Designing a minibinder against a DUF7344 domain-containing protein

The target was a DUF7344 domain-containing protein from unclassified Halobacteriales.

Target sequence: MSTSSSPAERTGTADLTTDERHRLLSNDRRRATLAVLGDRTAPVKLADLAAAVANRMTDADAADEELVDRMKASLHHAHLPKMDSLGVVEYEPGTCRVESYRPVPDAAVI

Starting binder sequence: PSREEMGFQIMAPLLRRAFRELGLEFDYRLARRTYRRFMERYGKDEYLFDRHSPAQIVEKVMEVVREVRQ

Folding the sequences together gives this model.
């Protein structure tokens, strides 16, 4: 997104090339993250996001604390930075918050 | 707080478990050195946390704790 982009593009769906969309959606954690964010209002704390994503991806009634801890590490170090680089989320690692996000139509989630 | 500091805080539960499983009292300075070495070794692997269980991650952390202590 160029610095001259309109405000409507910042509030609408993500503007991804076909290749970027494939790279984004190639990982189950990123798909689950998109699904969880779709039910939330920004900003979203990493801890709340990680718990929701972990719960969504487990067969148990709720993910245990260790699964959530791993998910926090996964999202902070790998997936949120990747999604930020693609323009899908605005992740602030110093505060561990997703400040904004853009919907991605038809994102699949396991 | 810095990206590194937040990453360390996020990893702290796994670090504490690694120390506990090694029979070590948690040492903040050693844990921070462990985190830095762990991220130096594994931080480029996008799939590290995705392809390993929490227990397997803790085992990798324990390996690094042993190395840093030497």
């Amino acid at each position: 997104m160029s610095t001259s982009s309109s405000p409507a593009e910042r509030t609408g769906t993500a503007d991804l090339t076909t290749d970027e969309r494939h790279r984004l959606l190639s990982n189950d954690r990123r798909r689950a993250t998109l699904a969880v964010l779709g039910d939330r209002t920004a900003p979203v704390k990493l801890a709340d996001l990680a718990a929701a994503v972990a719960n969504r991806m487990t067969d148990a009634d709720a993910a245990d604390e260790e699964l959530v801890d791993r998910m926090k590490a996964s999202l902070h170090h790998a997936h949120l930075p990747k999604m930020d680089s693609l323009g899908v989320v605005e992740y602030e690692p110093g505060t561990c918050r997703v400040e904004s996000y853009r919907p991605v139509p038809d994102a699949a989630v396991i | 707080p810095s990206r590194e500091e937040m990453g360390f805080q996020i990893m702290a539960p796994l670090l504490r478990r690694a120390f506990r499983e090694l029979g070590l009292e948690f040492d903040y300075r050693l844990a921070r050195r462990t985190y830095r070495r762990f991220m130096e070794r594994y931080g480029k692997d996008e799939y590290l946390f995705d392809r390993h269980s929490p227990a397997q991650i803790v085992e990798k952390v324990m390996e690094v704790v042993r190395e840093v202590r030497q």

All complexes here were modelled, so every structure and binding outcome is a prediction rather than a measurement.

The first design, p.Met6Arg + p.Met39Lys + p.His52Glu, underperformed the starting binder in silico. In binder helix 1, Arg6 traded packing on target Gly94 and Cys96 for a salt bridge to Asp84 and a hydrogen bond to Tyr91's backbone. Lys39 left target His77, Glu52 lost the backbone hydrogen bond to target Arg70, and the binder shifted. The starting sequence remained the working design.

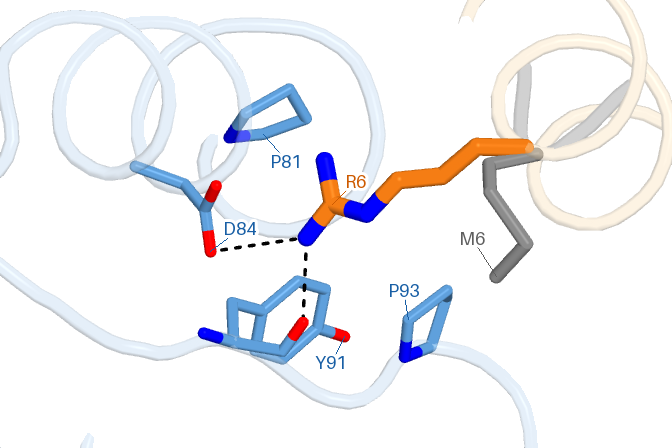
Overlaid poses for p.Met6Arg near target Asp84 and Tyr91, with the old side chain gray, the new one orange and target residues blue. Only one of the repeated predictions is pictured each time, with dashes for its possible hydrogen bonds; the text counts only contacts that most of the models share.

With p.Arg3Lys + p.Phe49Ile + p.Asp50Ala, predicted binding was greatly reduced. Lys3 still touched target Pro93, but in the binder's loop, Ile49 reached only target Ala78, whereas phenylalanine had covered Arg70, Ala73, Ser74 and His77. Ala50 made only backbone hydrogen bonds, lacking the carboxylate that had paired with target Arg29. The loop changes were the likelier cause.

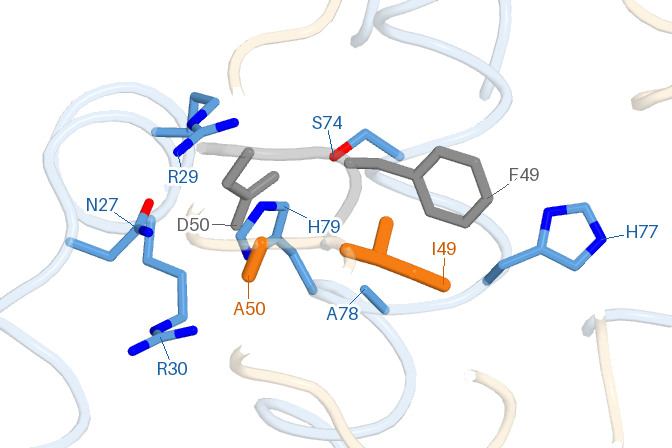
Overlaid poses for p.Phe49Ile and p.Asp50Ala near target Arg29, Ser74 and His77.

The mutation p.Pro54Phe, in binder helix 3, gave a predicted gain and became the working design. Proline had rested against target Glu66, Leu67 and Arg70, while phenylalanine touched only Glu66, so these contacts did not explain the improvement.

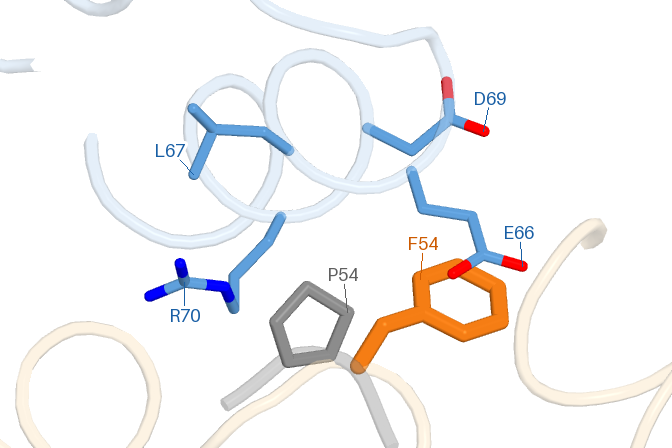
p.Pro54Phe beside target Glu66, Leu67 and Arg70.

Next, p.Phe54Arg weakened the modelled interaction. Arg54 formed a salt bridge with target Glu66, but binder Arg17 lost its own bridge to that residue, and binder Phe49 lost a backbone hydrogen bond to target Arg70. The new charge apparently displaced an existing partner. Phe54 stayed.

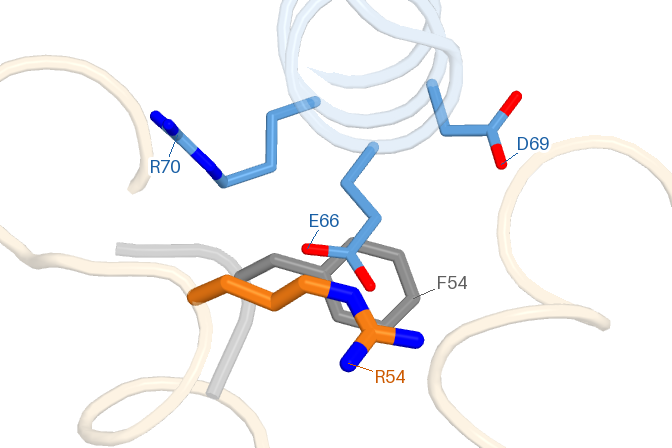
p.Phe54Arg beside target Glu66 and Arg70.

The predicted effect of p.Arg3Pro + p.His52Asn + p.Phe54Pro was negative. Pro3 lay against target Pro93 and Gly94 but could not supply the hydrogen bond Arg3 had made to target His76's backbone. Asn52 kept the backbone bond to target Arg70, and Pro54 regained its original contacts, while binder Phe49's backbone bond disappeared.

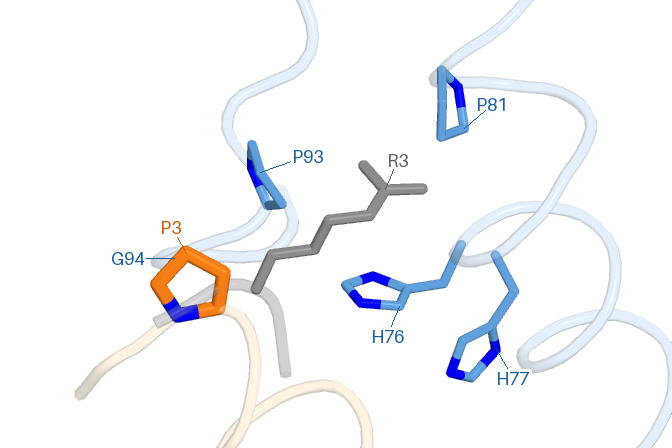
p.Arg3Pro near target His76, Pro93 and Gly94.

The combination p.Leu14Phe + p.His52Asn + p.Phe54Pro outperformed the working design in silico and replaced it. In helix 1, Leu14 had lacked a stable contact, whereas Phe14 packed against target Asp69 and Arg70, whose side chains offer carbon surface as well as charge. Positions 52 and 54 behaved as in the previous design, which suggested that adding Phe14, keeping Arg3, or both made the difference.

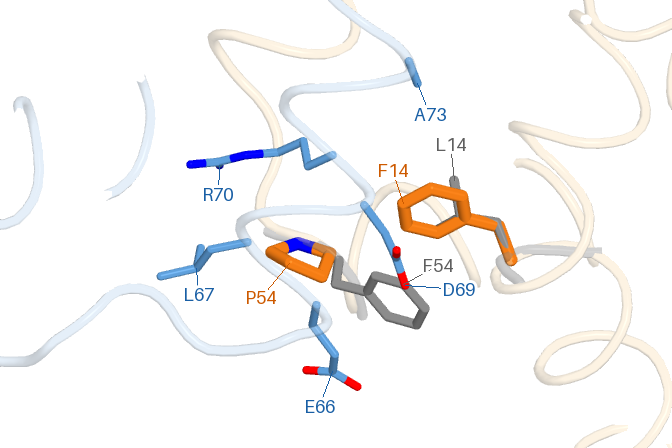
p.Leu14Phe and p.Phe54Pro along target Glu66, Leu67, Asp69 and Arg70.

A large predicted loss followed p.Arg3Gly + p.Met6Tyr + p.Gly7Arg, all in helix 1. Gly3 gave up target Pro93, and Arg7 merely grazed it. Tyr6 kept methionine's partners, target Gly94 and Cys96, and added Thr95. Glycine may also have loosened the helix, but no mutation could be blamed individually.

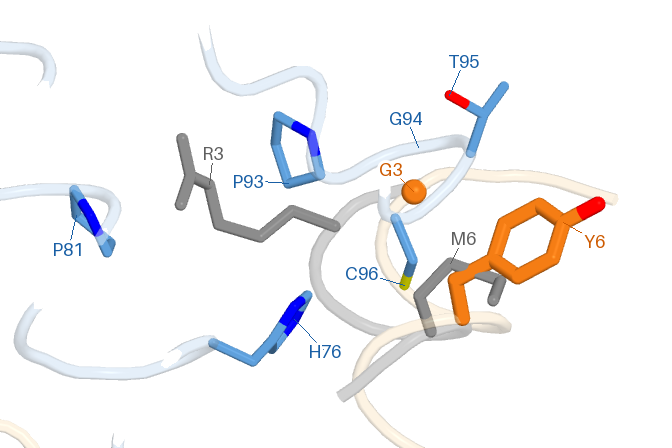
p.Arg3Gly and p.Met6Tyr near target Pro93, Gly94, Thr95 and Cys96.

The modelled interaction became much weaker with p.Met6Asn + p.Tyr35Leu + p.Glu46Asp. Asp46, in the binder's loop, preserved the salt bridges to target Arg30 and Lys82. However, Leu35 in helix 2 lost tyrosine's hydrogen bond and packing with target His77, and Asn6 moved from target Gly94 and Cys96 to Pro93. The binder shifted, taking its Ile10 off target Leu46 and Lys72.

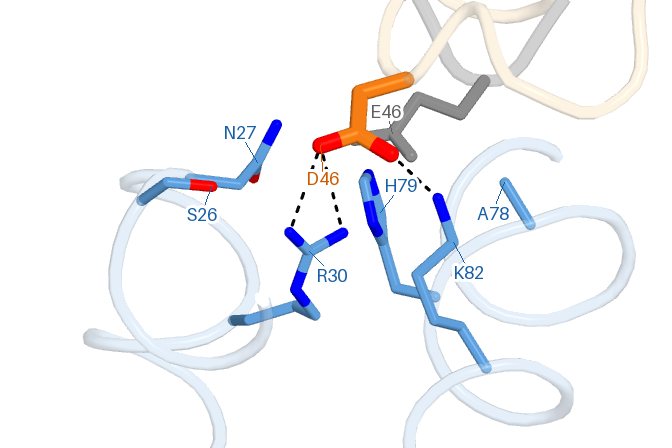
p.Glu46Asp near target Asn27, Arg30, His79 and Lys82.

On its own, p.Phe14Asn reduced predicted binding. The small polar side chain lost the ring's hold on target Asp69 and Arg70, and binder Ile10, Pro13 and Ile57 each lost packing too. Phe14 therefore seemed to help seat the surrounding interface, and it was retained.

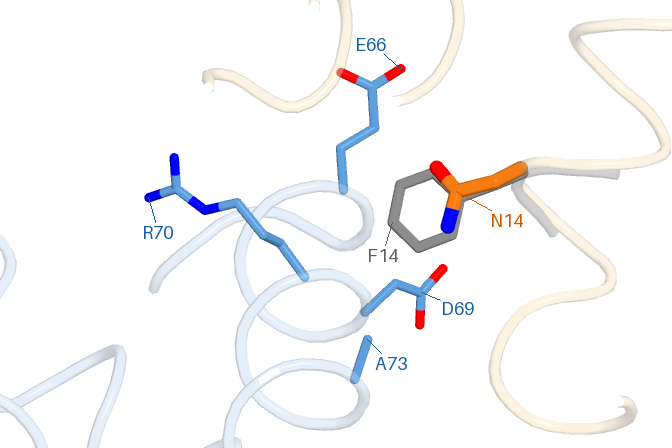
p.Phe14Asn opposite target Asp69 and Arg70.

The design p.Ile10Met + p.Glu46Lys + p.Ile57Leu underperformed badly in silico. Met10 still contacted target Leu46, Lys72, Ala73 and His76, and Leu57 still met target Arg70, although binder Met11 slipped off target His77. Lys46 broke the salt bridges to target Arg30 and Lys82. Reversing the charge beside these basic residues was probably the main cost.

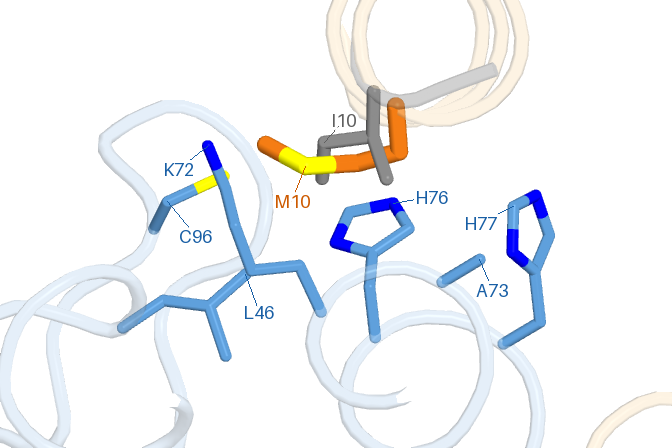
p.Ile10Met among target Leu46, Lys72, Ala73 and His76.

Alone, p.Glu46Trp produced a large predicted loss. Tryptophan lay against target Ala78 but could not pair with Arg30 or Lys82. Hydrophobic bulk appeared to be a poor substitute for negative charge here, so binder Glu46 stayed.

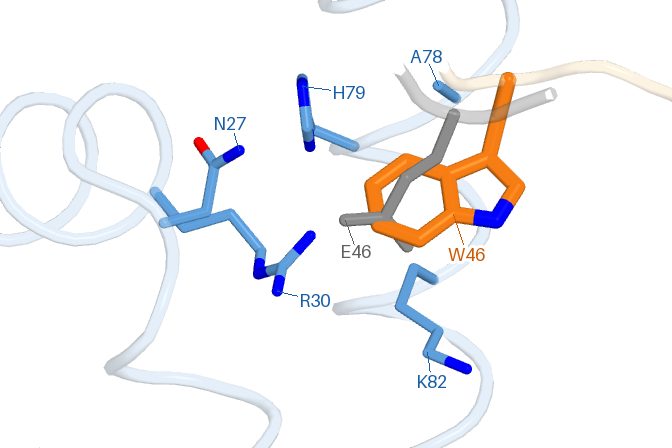
p.Glu46Trp near target Arg30, Ala78 and Lys82.

For p.Phe14Ile + p.Phe49Tyr + p.Asp50Met, the predicted effect was strongly negative. The binder could not be placed reliably, leaving its new contacts unknown. The mutations removed the ring against target Asp69 and Arg70, added a hydroxyl to the ring on His77, and eliminated the carboxylate engaging Asn27, Arg29, Ser74 and His79. Any of these could have contributed.

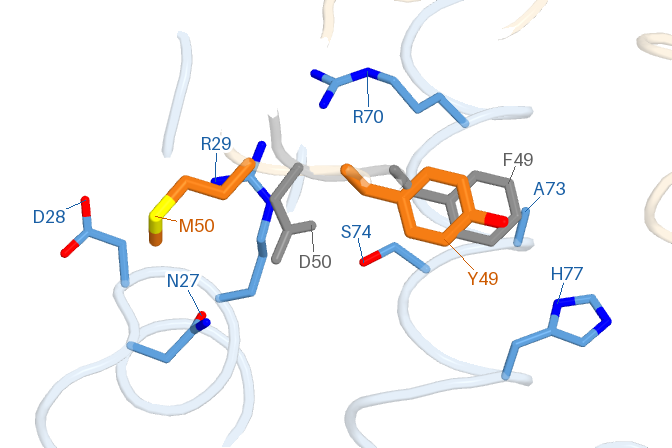
p.Phe49Tyr and p.Asp50Met near target Asn27, Arg29, Ser74 and His77.

Predicted binding fell sharply with p.Ile10Lys + p.Pro13Ala + p.Met39Leu. No trustworthy pose emerged. Previously, Pro13 had touched target Asp69, Met39 had touched target His77, and Ile10 had nestled among target Leu46, Lys72, Ala73 and His76. Placing a positive charge in that packed site was a plausible problem, though it was not tested alone.

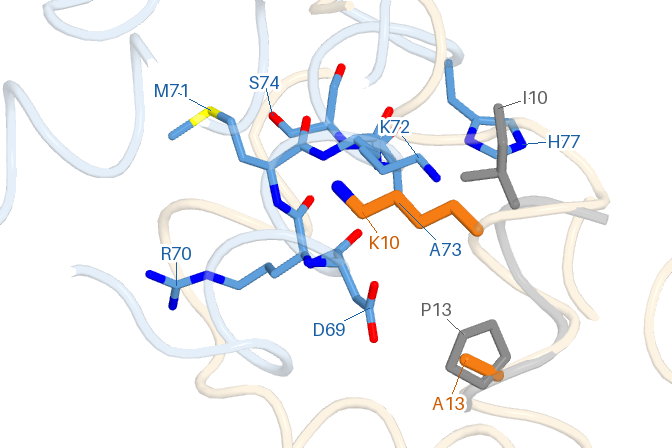
p.Ile10Lys and p.Pro13Ala laid onto the earlier pose, near target Asp69, Lys72 and Ala73.

With p.Gly7Asp + p.Met39Arg + p.Arg51Gly, the modelled interaction got weaker. Asp7 gained a hydrogen bond to target His76, but Arg39 lost methionine's packing on target His77, and loop position 51 had no lasting contact either way. Links from binder Tyr35, Glu46 and Asp50 to target His77, Arg30 and Asn27, respectively, also broke, perhaps outweighing the new bond.

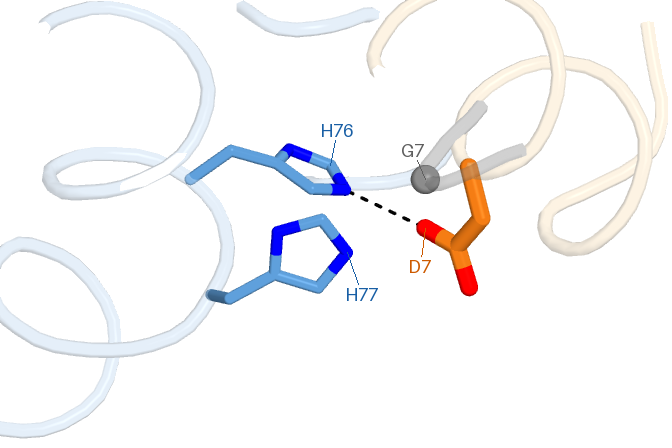
p.Gly7Asp beside target His76 and His77.

The set p.Met6Asn + p.Phe14Val + p.Pro54Tyr brought a large predicted loss. Asn6 and Tyr54 found no stable partners, and Val14 left target Asp69 and Arg70, only brushing His77. The binder shifted, as in the other designs that put a polar, nonaromatic residue at position 6, hinting that methionine helped position helix 1.

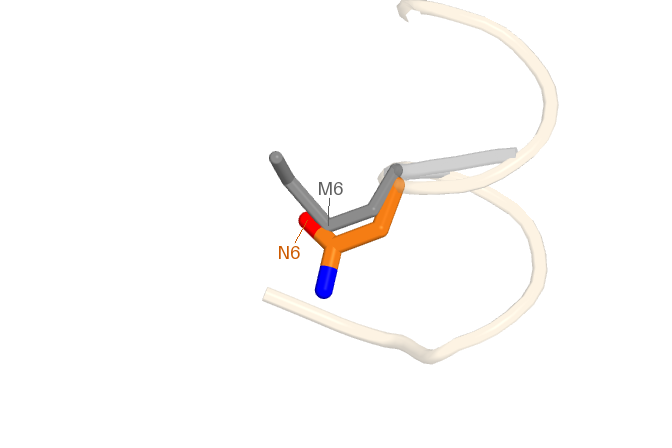
Overlaid poses for p.Met6Asn, with no target residue near enough to draw.

The mutation p.Phe49Trp underperformed in silico and was not kept. Tryptophan touched the same target residues as phenylalanine, Ala73, Ser74 and His77, so the contacts offered no explanation. The larger ring may simply have fitted less well.

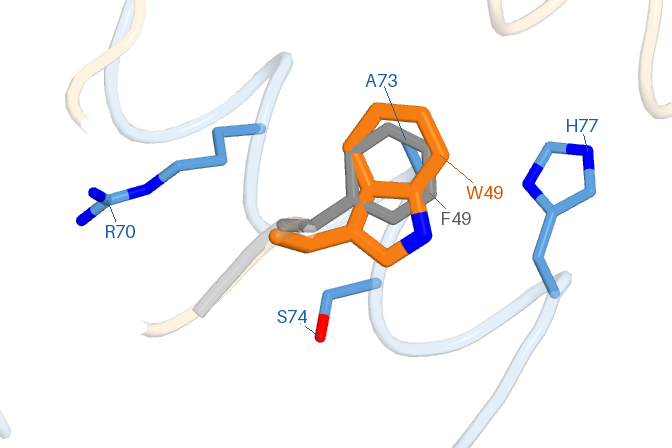
p.Phe49Trp against target Ala73, Ser74 and His77.

The best design overall was the starting binder with p.Leu14Phe + p.His52Asn, position 54 having returned to proline. It far outperformed the start in silico, and its interface was predicted with confidence.

Final binder sequence: PSREEMGFQIMAPFLRRAFRELGLEFDYRLARRTYRRFMERYGKDEYLFDRNSPAQIVEKVMEVVREVRQ

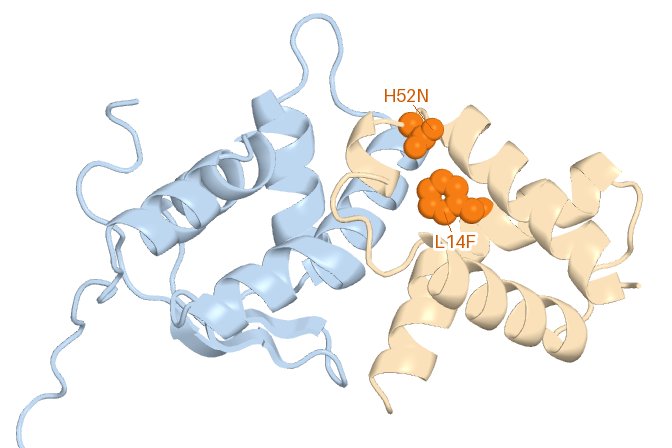
The whole final complex, with the target pale blue, the binder pale orange and side chains that differ from the start as orange spheres.

For this target, the predictions favored an acidic binder loop: Glu46 facing target Arg30 and Lys82, and Asp50 facing target Arg29 and nearby hydrogen-bonding groups. They also favored phenylalanine at binder position 14, against target Asp69 and Arg70, and at 49, against Ala73, Ser74 and His77. Single mutations supported the choices at 14, 46 and 49.

Evidence from combined mutations more tentatively favored hydrophobic side chains at binder positions 6 and 10, Arg3 beside target Pro93, and Tyr35 and Met39 around target His77. Binder position 52 bonded through its backbone with either histidine or asparagine, and both proline and phenylalanine appeared in improved designs at 54.

The predictions argued against removing the loop's negative charges, shrinking Phe14, enlarging Phe49, or competing with binder Arg17 for target Glu66. New salt bridges and hydrogen bonds brought no predicted gain when established contacts were lost alongside them.